# Design review: an antibody Fv against a bacterial zinc-finger domain-containing protein

A helical glutamate sat at the heart of the site on this bacterial zinc-finger domain-containing protein, with glutamines, hydrophobic side chains and further acidic residues nearby. None of these binders was made or tested; all structures and binding effects are computed predictions.

Target sequence: MQIPIDKLKTMVRGVARTQEKEYSCDDVYQLLDEFTEAVAQGKDVAKLMPLVQQHLEMCPDCREEFEALLRVVRAAQPGA

Starting Fv: VH: QVQLVQSGAEVKKPGASVKVSCKAFGYTFTNQGMHWVRQAPGQGLEWVGWIFPYNDDIRYAQKFQGRVTMTRDTSISTAYMELSRLRSDDTAVYYCARRNILDPEDRDSWGQGTMVTVSS VL: DIQMTQSPSSVSASVGDRVTIACQASQYIRNDLNWYQQRPGKAPQLLIYKNEPASSGVPSRFSGSGSGTDFTLTINSLQPEDFATYYCQQEYSLPWTFGGGTKLEIK

The two are predicted to dock like this:
Amino acid sequence: MQIPIDKLKTMVRGVARTQEKEYSCDDVYQLLDEFTEAVAQGKDVAKLMPLVQQHLEMCPDCREEFEALLRVVRAAQPGA
Amino acid sequence: QVQLVQSGAEVKKPGASVKVSCKAFGYTFTNQGMHWVRQAPGQGLEWVGWIFPYNDDIRYAQKFQGRVTMTRDTSISTAYMELSRLRSDDTAVYYCARRNILDPEDRDSWGQGTMVTVSS
Amino acid sequence: DIQMTQSPSSVSASVGDRVTIACQASQYIRNDLNWYQQRPGKAPQLLIYKNEPASSGVPSRFSGSGSGTDFTLTINSLQPEDFATYYCQQEYSLPWTFGGGTKLEIK
Repeated sequence: MQIPIDKLKTMVRGVARTQEKEYSCDDVYQLLDEFTEAVAQGKDVAKLMPLVQQHLEMCPDCREEFEALLRVVRAAQPGA
Repeated sequence: QVQLVQSGAEVKKPGASVKVSCKAFGYTFTNQGMHWVRQAPGQGLEWVGWIFPYNDDIRYAQKFQGRVTMTRDTSISTAYMELSRLRSDDTAVYYCARRNILDPEDRDSWGQGTMVTVSS
Repeated sequence: DIQMTQSPSSVSASVGDRVTIACQASQYIRNDLNWYQQRPGKAPQLLIYKNEPASSGVPSRFSGSGSGTDFTLTINSLQPEDFATYYCQQEYSLPWTFGGGTKLEIK
């Protein structure tokens, strides 16, 4: 049985919401695709996912991954 | 468009405390970290600490641990840095600064600086 | 804490010269190295972010290079408005740490 990526992302968001504490690198990696897509769409991600934002300000490895992914997502957007 | 406005210059005696304010405009204050950096006259830049206003998460440079307190008031989008037991080598310009990791055209904003002079 | 060693502490140069400023980190910091320009009496302004211009307003004569521990800011064809002090700054981890600064004086 294959779980669709959108369903998996929703399940991960539900777990993160029930744990409003400092995020680990593993927590952030599970949410990074959604965070990055929201950034690329111009959404207020800091309001939507503040603990991801906080971790990226403190963790260079996660921040580097985010910046690389953002470049890829923006290159795939219409008009890019 | 993003602007950080700091409180005015202060003159203090050794042993006193000072509290510097930094009011944020043009972005959602609770959702980005605020750094404090100081610069003694004719000297380089020295990081004091960082606060994340959403959940009041704080990091202090080891040098200031025990003498610095960072706070914020989210209702007025204002960050504060208080330094206690002042000594003459705390004389410096104190800056608040925000780093935006999301937008390459809006990476960095600094307040105008607050001169704190500690003298007998 | 990551120590940043910056050299030279000052340099005097003429308009049109090429100036190179060096910065060395006490440990590996990837390319998480930024450069600030500070004019007298003003707050620092971010000039170079991870070897890239910090914004579209940064003149093309400024370039950053390096990775790991050794980094360079280069100013090609120095202009009168480039009189300032320059600081490197690592963003690899907190605390932010800065180089000691390089004061650029124009002849």

Numbering is sequential along each chain, not by an antibody scheme. In the starting model, that glutamate, target E57, hydrogen-bonded to heavy-chain W50 and the backbone of heavy-chain G33. Heavy-chain CDR-H3 lay against target F35, L56 and F66, while light-chain R30 and K50 formed salt bridges among target D61, E64 and E67. Each trial modified the best design so far, called the incumbent.

Trial 1. Heavy-chain G33→R + F52→L + Y54→F changed CDR-H1 and CDR-H2. The glycine backbone had bonded to target E57, the phenylalanine had covered target P50, Q53, Q54 and E57, and the tyrosine had met target P50 and L51. With these mutations in place, the binder was predicted to underperform the incumbent. The arginine only rested against E57, the leucine had no steady partner, and the new phenylalanine touched target K47. Hydrogen bonds to target E57 and Q54 and a salt bridge to target E22 disappeared, suggesting a broad disturbance that could not be assigned to one mutation.

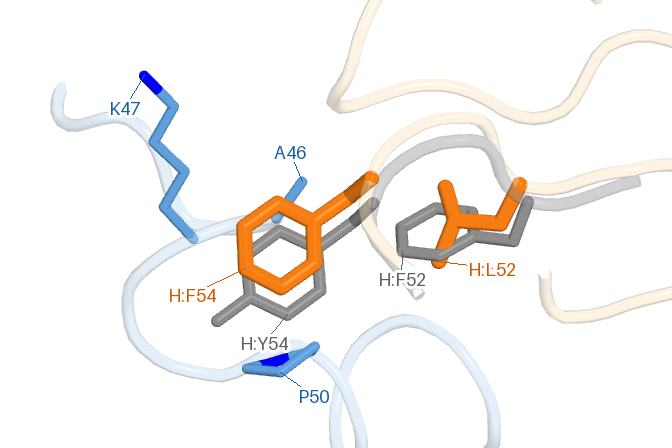
Heavy-chain Y54→F and F52→L near target A46, K47 and P50, with the old binder laid onto the new pose, old side chains gray, new ones orange and target residues blue. These views use one predicted model apiece and draw its polar contacts as dashes; the discussion ignores those that don't recur across predictions.

Trial 2. Heavy-chain N31→Y + G33→A + P104→I replaced residues that had, respectively, touched target A46, bonded to target E57 and grazed target R74. Relative to the incumbent, the modelled interaction was neither stronger nor weaker. The tyrosine extended onto target K47 and P50, and the alanine kept the backbone bond, but heavy-chain W50 lost its bond to target E57. Gains and losses may have cancelled, and the incumbent stayed.

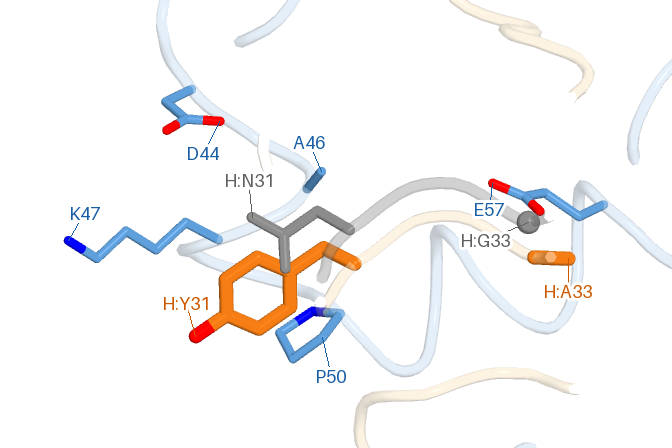
Heavy-chain N31→Y and G33→A with target D44, A46, K47, P50 and E57.

Trial 3. Heavy-chain Q32→H altered a CDR-H1 residue that had only brushed target Q53 and E57. Computed binding came out stronger than for the incumbent, and the mutation was carried forward. The histidine remained peripheral, but heavy-chain N31 gained hydrogen bonds to target D44 and Q53, and heavy-chain N55 gained one to the target K21 backbone. Despite some lost packing, the ring may have helped indirectly by positioning its neighbours.

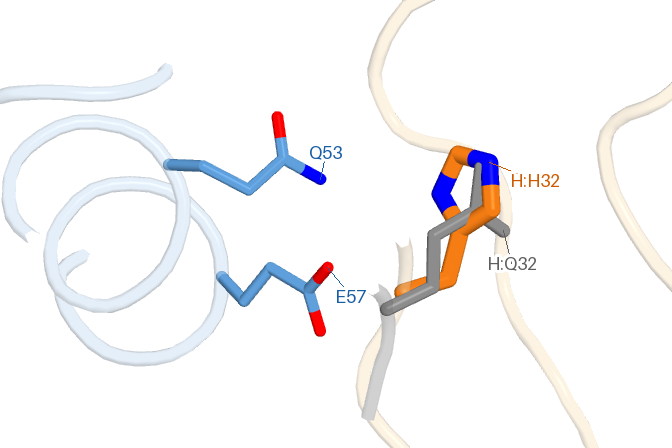
Heavy-chain Q32→H beside target Q53 and E57.

Trial 4. Heavy-chain N31→D + G33→A + L102→P changed the asparagine bonded to target D44 and Q53, the glycine at target E57, and the CDR-H3 leucine among target F35, V39, V45, Q53 and F66. In the prediction, the set compromised binding. The aspartate put negative charge beside D44, the proline missed V45 and F66, and heavy-chain W50 again lost its bond to target E57. Repulsion and a poorer hydrophobic fit were both plausible causes.

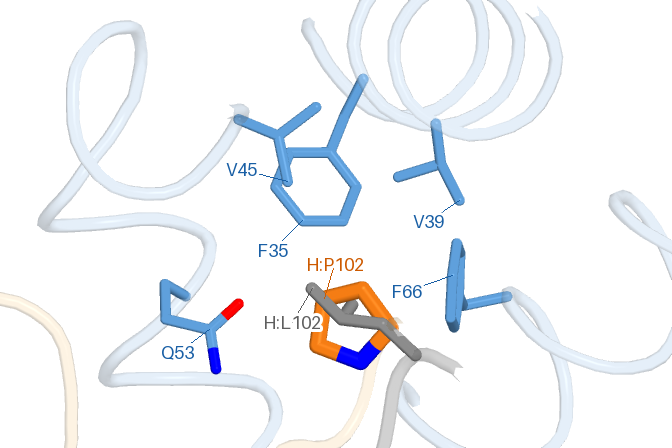
Heavy-chain L102→P among target F35, V39, V45, Q53 and F66.

Trial 5. Heavy-chain H32→F + heavy-chain I101→V + light-chain D32→G came together. The histidine had skimmed target Q53 and E57, the isoleucine had contacted target Q53, L56, E57 and R63, and the aspartate had sat near the like-charged target E64. The resulting binder was predicted to match the incumbent and was not kept. The phenylalanine settled on Q53 and the glycine removed the charge conflict, perhaps offsetting the shorter valine, which retained only E57.

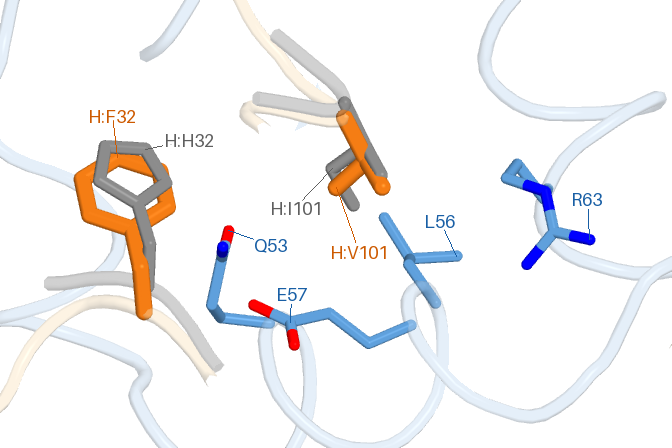
Heavy-chain I101→V and H32→F with target Q53, L56, E57 and R63.

Trial 6. Heavy-chain G33→S added a small polar side chain where the backbone had bonded to target E57. Relative to the incumbent, it made the predicted interaction weaker. A side-chain hydrogen bond to E57 replaced the backbone one, and light-chain Y49 lost its packing against target E67. The hydroxyl was probably a poor substitute for a close backbone approach.

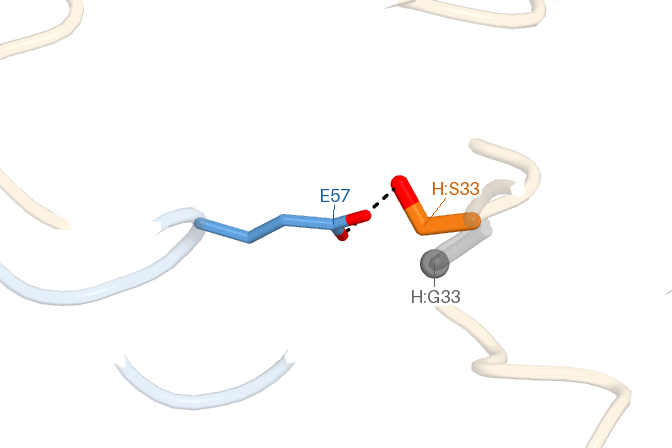
Heavy-chain G33→S at target E57.

Trial 7. Heavy-chain D57→N changed a CDR-H2 aspartate that had bonded to target Q54 while lying near target E22. Binding was computed to be stronger than for the incumbent, so this design took its place. The asparagine kept the Q54 bond and added one to E22. The amide likely turned repulsion between two acids into attraction, with little change in shape.

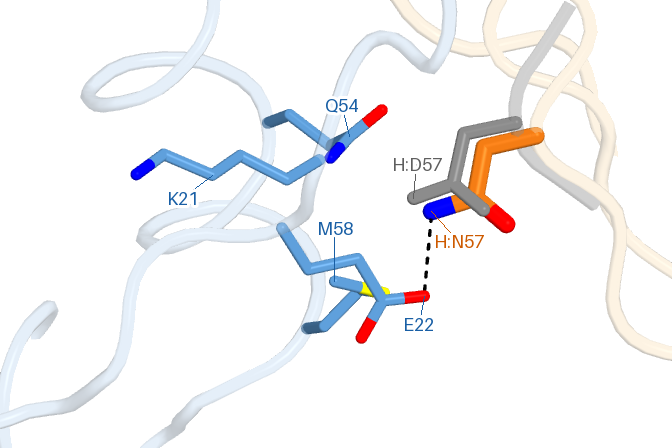
Heavy-chain D57→N with target K21, E22, Q54 and M58.

Trial 8. Heavy-chain L102→F enlarged the CDR-H3 residue resting on target F35, Q53 and F66. According to the model, this compromised binding. The ring kept those partners and added target V39 and V45, along with a backbone hydrogen bond to target R74. These contacts did not explain the result, though crowding was possible.

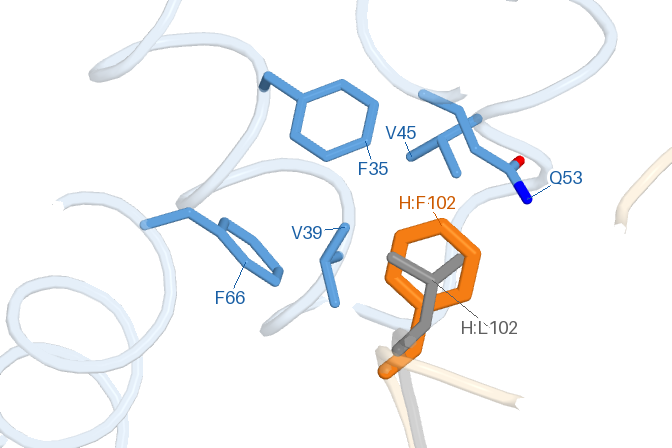
Heavy-chain L102→F among target F35, V39, V45, Q53 and F66.

Trial 9. Light-chain Y92→L replaced a CDR-L3 tyrosine in glancing contact with target P60. With leucine in place, the binder was expected to match the incumbent, which was retained. The leucine sat against P60 and made a backbone hydrogen bond to target R63, suggesting that the aromatic ring was dispensable.

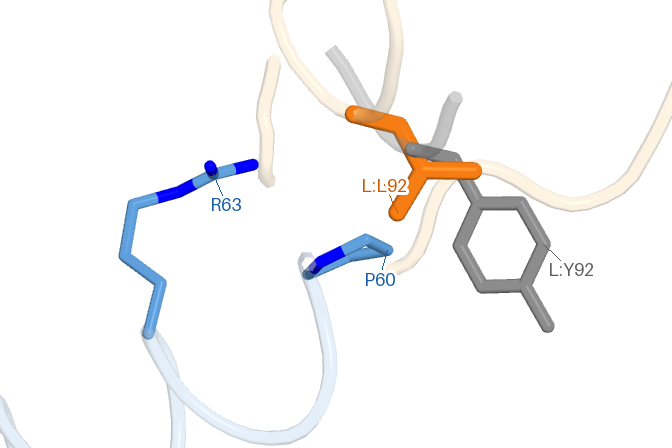
Light-chain Y92→L beside target P60 and R63.

Trial 10. Heavy-chain N55→H exchanged a CDR-H2 amide that had hydrogen-bonded to target Q54. The modelled interaction became weaker than the incumbent's. The histidine instead bonded to the target E20 backbone and touched target E20 and L51. These new contacts apparently did not repay the loss of the Q54 bond.

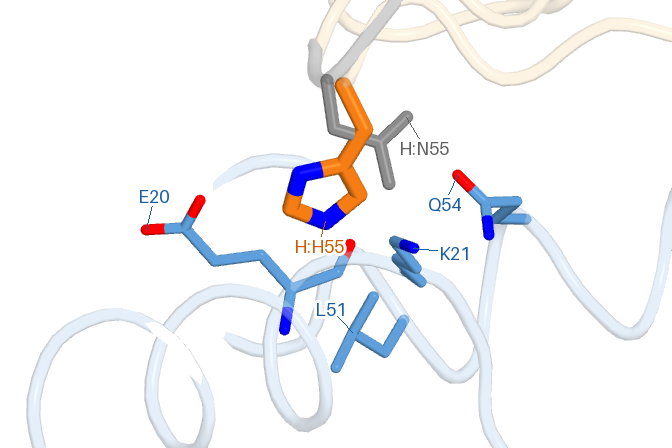
Heavy-chain N55→H with target E20, K21, L51 and Q54.

Trial 11. Heavy-chain F52→Y added a hydroxyl to the ring lying across target Q53, Q54 and E57. Predicted binding came out about equal to the incumbent's, and phenylalanine stayed. The tyrosine bonded to the target P50 backbone but left Q53, while heavy-chain N57 lost its bond to target E22. This looked like an even trade.

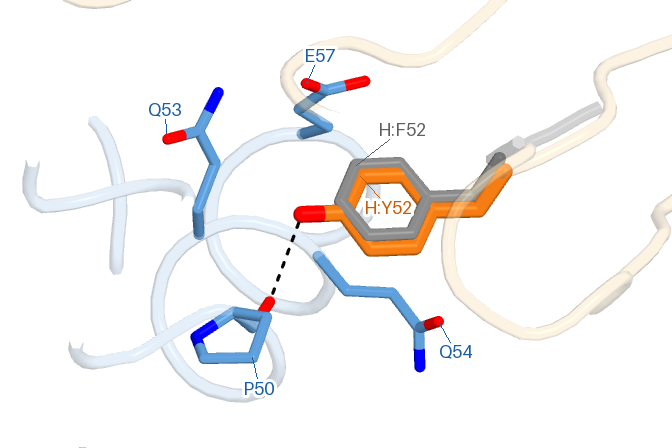
Heavy-chain F52→Y with target P50, Q53, Q54 and E57.

Trial 12. Heavy-chain N31→H + G33→L + R59→H replaced the asparagine bonded to target D44 and Q53, the glycine bonded to target E57, and the arginine paired with target E22. The combination was predicted to compromise binding. Neither histidine kept its predecessor's polar contacts. The leucine preserved the backbone bond and heavy-chain H32 gained a bond to target E57, but heavy-chain W50 lost its own. Any of these losses could have contributed.

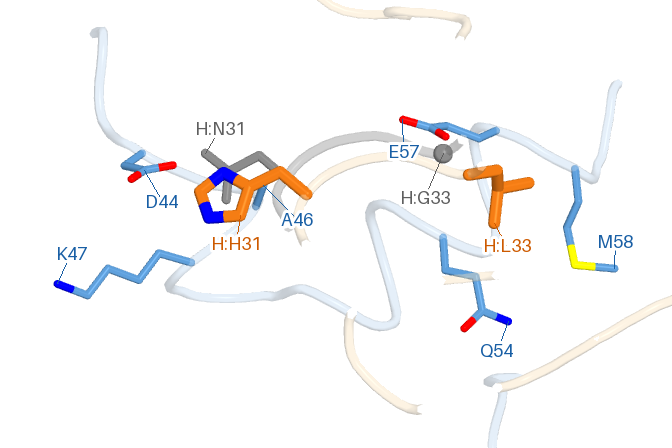
Heavy-chain N31→H and G33→L near target D44, A46, E57 and M58.

Trial 13. Heavy-chain I58→T + light-chain E91→D + light-chain P95→S altered CDR-H2 and CDR-L3. Only the glutamate had made a steady contact, through its backbone to target R63. With all three in place, the binder was predicted to outbind the incumbent, and they were adopted. The aspartate kept that bond, the threonine and serine had no lasting target contact, and light-chain L94 now met target M58. The contacts explained little; altered loop shape was possible, but no mutation was isolated.

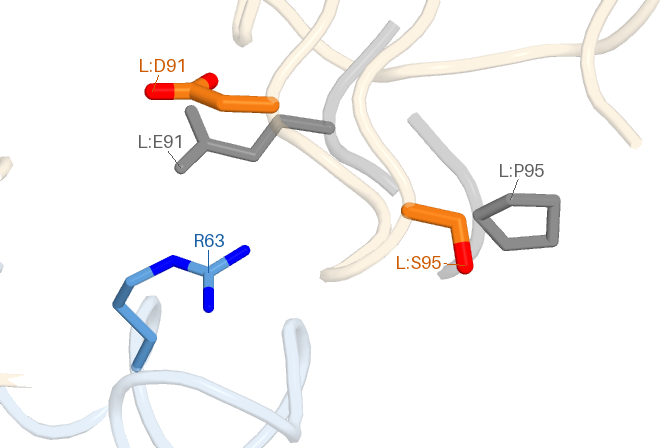
Light-chain E91→D and P95→S with target R63.

Trial 14. Heavy-chain H32→Y + N57→A + R59→K changed the histidine at the edge of target Q53 and E57, plus the asparagine and arginine that had held target E22. Relative to the incumbent, the computed interaction was weaker. The tyrosine reached target A46 and Q53, but the alanine made only faint contact and the lysine formed no salt bridge. Releasing E22 was the likeliest cause.

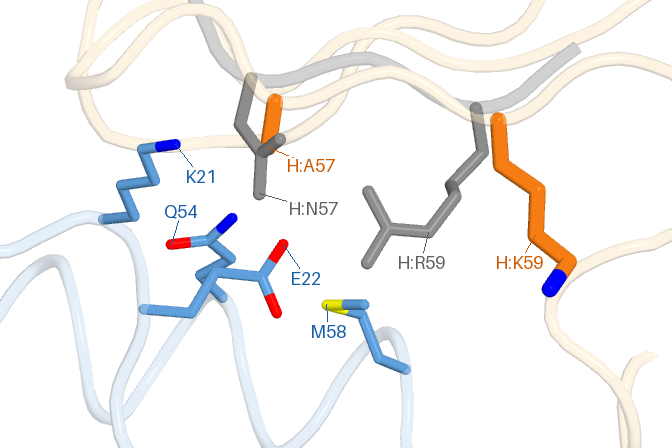
Heavy-chain N57→A and R59→K with target K21, E22, Q54 and M58.

Trial 15. Heavy-chain N55→W put an indole where the amide had bonded to target Q54. Predicted binding came out far weaker than for the incumbent. The tryptophan lay against target K21 and L51 without the Q54 bond. As with histidine, losing that bond probably mattered, and the extra bulk may have deepened the penalty.

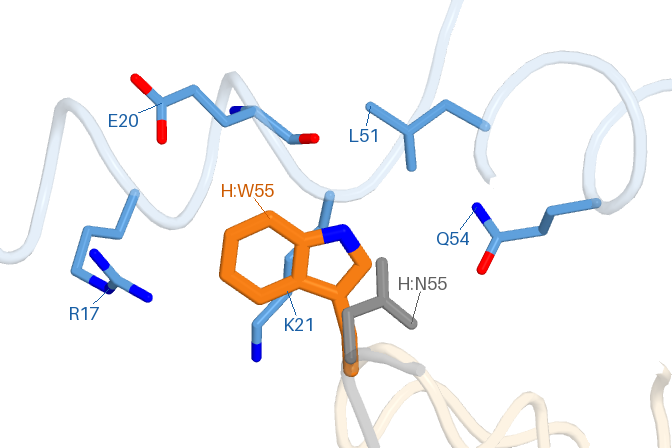
Heavy-chain N55→W with target R17, E20, K21, L51 and Q54.

The best design came from trial 13 and carried heavy-chain Q32→H + D57→N + I58→T and light-chain E91→D + P95→S. It was predicted to bind far better than the start, with a confidently modelled interface.

Final Fv: VH: QVQLVQSGAEVKKPGASVKVSCKAFGYTFTNHGMHWVRQAPGQGLEWVGWIFPYNDNTRYAQKFQGRVTMTRDTSISTAYMELSRLRSDDTAVYYCARRNILDPEDRDSWGQGTMVTVSS VL: DIQMTQSPSSVSASVGDRVTIACQASQYIRNDLNWYQQRPGKAPQLLIYKNEPASSGVPSRFSGSGSGTDFTLTINSLQPEDFATYYCQQDYSLSWTFGGGTKLEIK

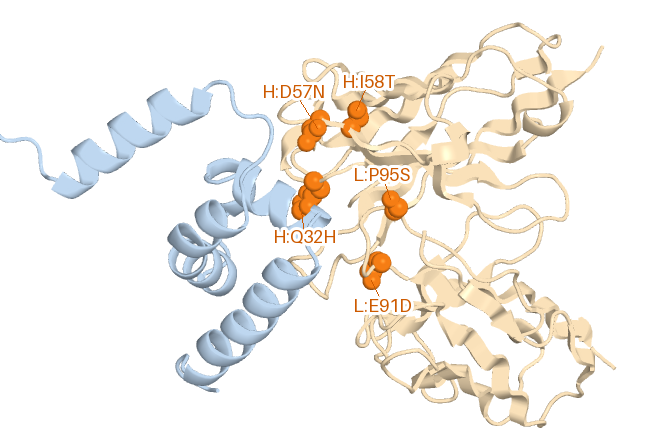
The whole final complex, with the target pale blue, the binder pale orange and side chains that differ from the start as orange spheres.

The predictions favored compact, well-matched polar partners around target E57, Q54 and E22. On the heavy chain, that meant G33 and W50 bonding to target E57, N55 bonding to target Q54, and neutral N57 with positive R59 at target E22. They also favored heavy-chain histidine at 32, an aromatic ring at 52, and aliphatic I101 and L102 against the hydrophobic patch. Light-chain R30 and K50 supplied salt bridges to target D61, E64 and E67, although neither was varied.

The clearest changes to avoid, by prediction, were heavy-chain serine at 33, rings at 55 and phenylalanine at 102. Combined mutations also cast doubt on heavy-chain bulk at 33, an acid at 31, proline at 102 and replacements for R59. Added contact alone was a poor guide to predicted binding.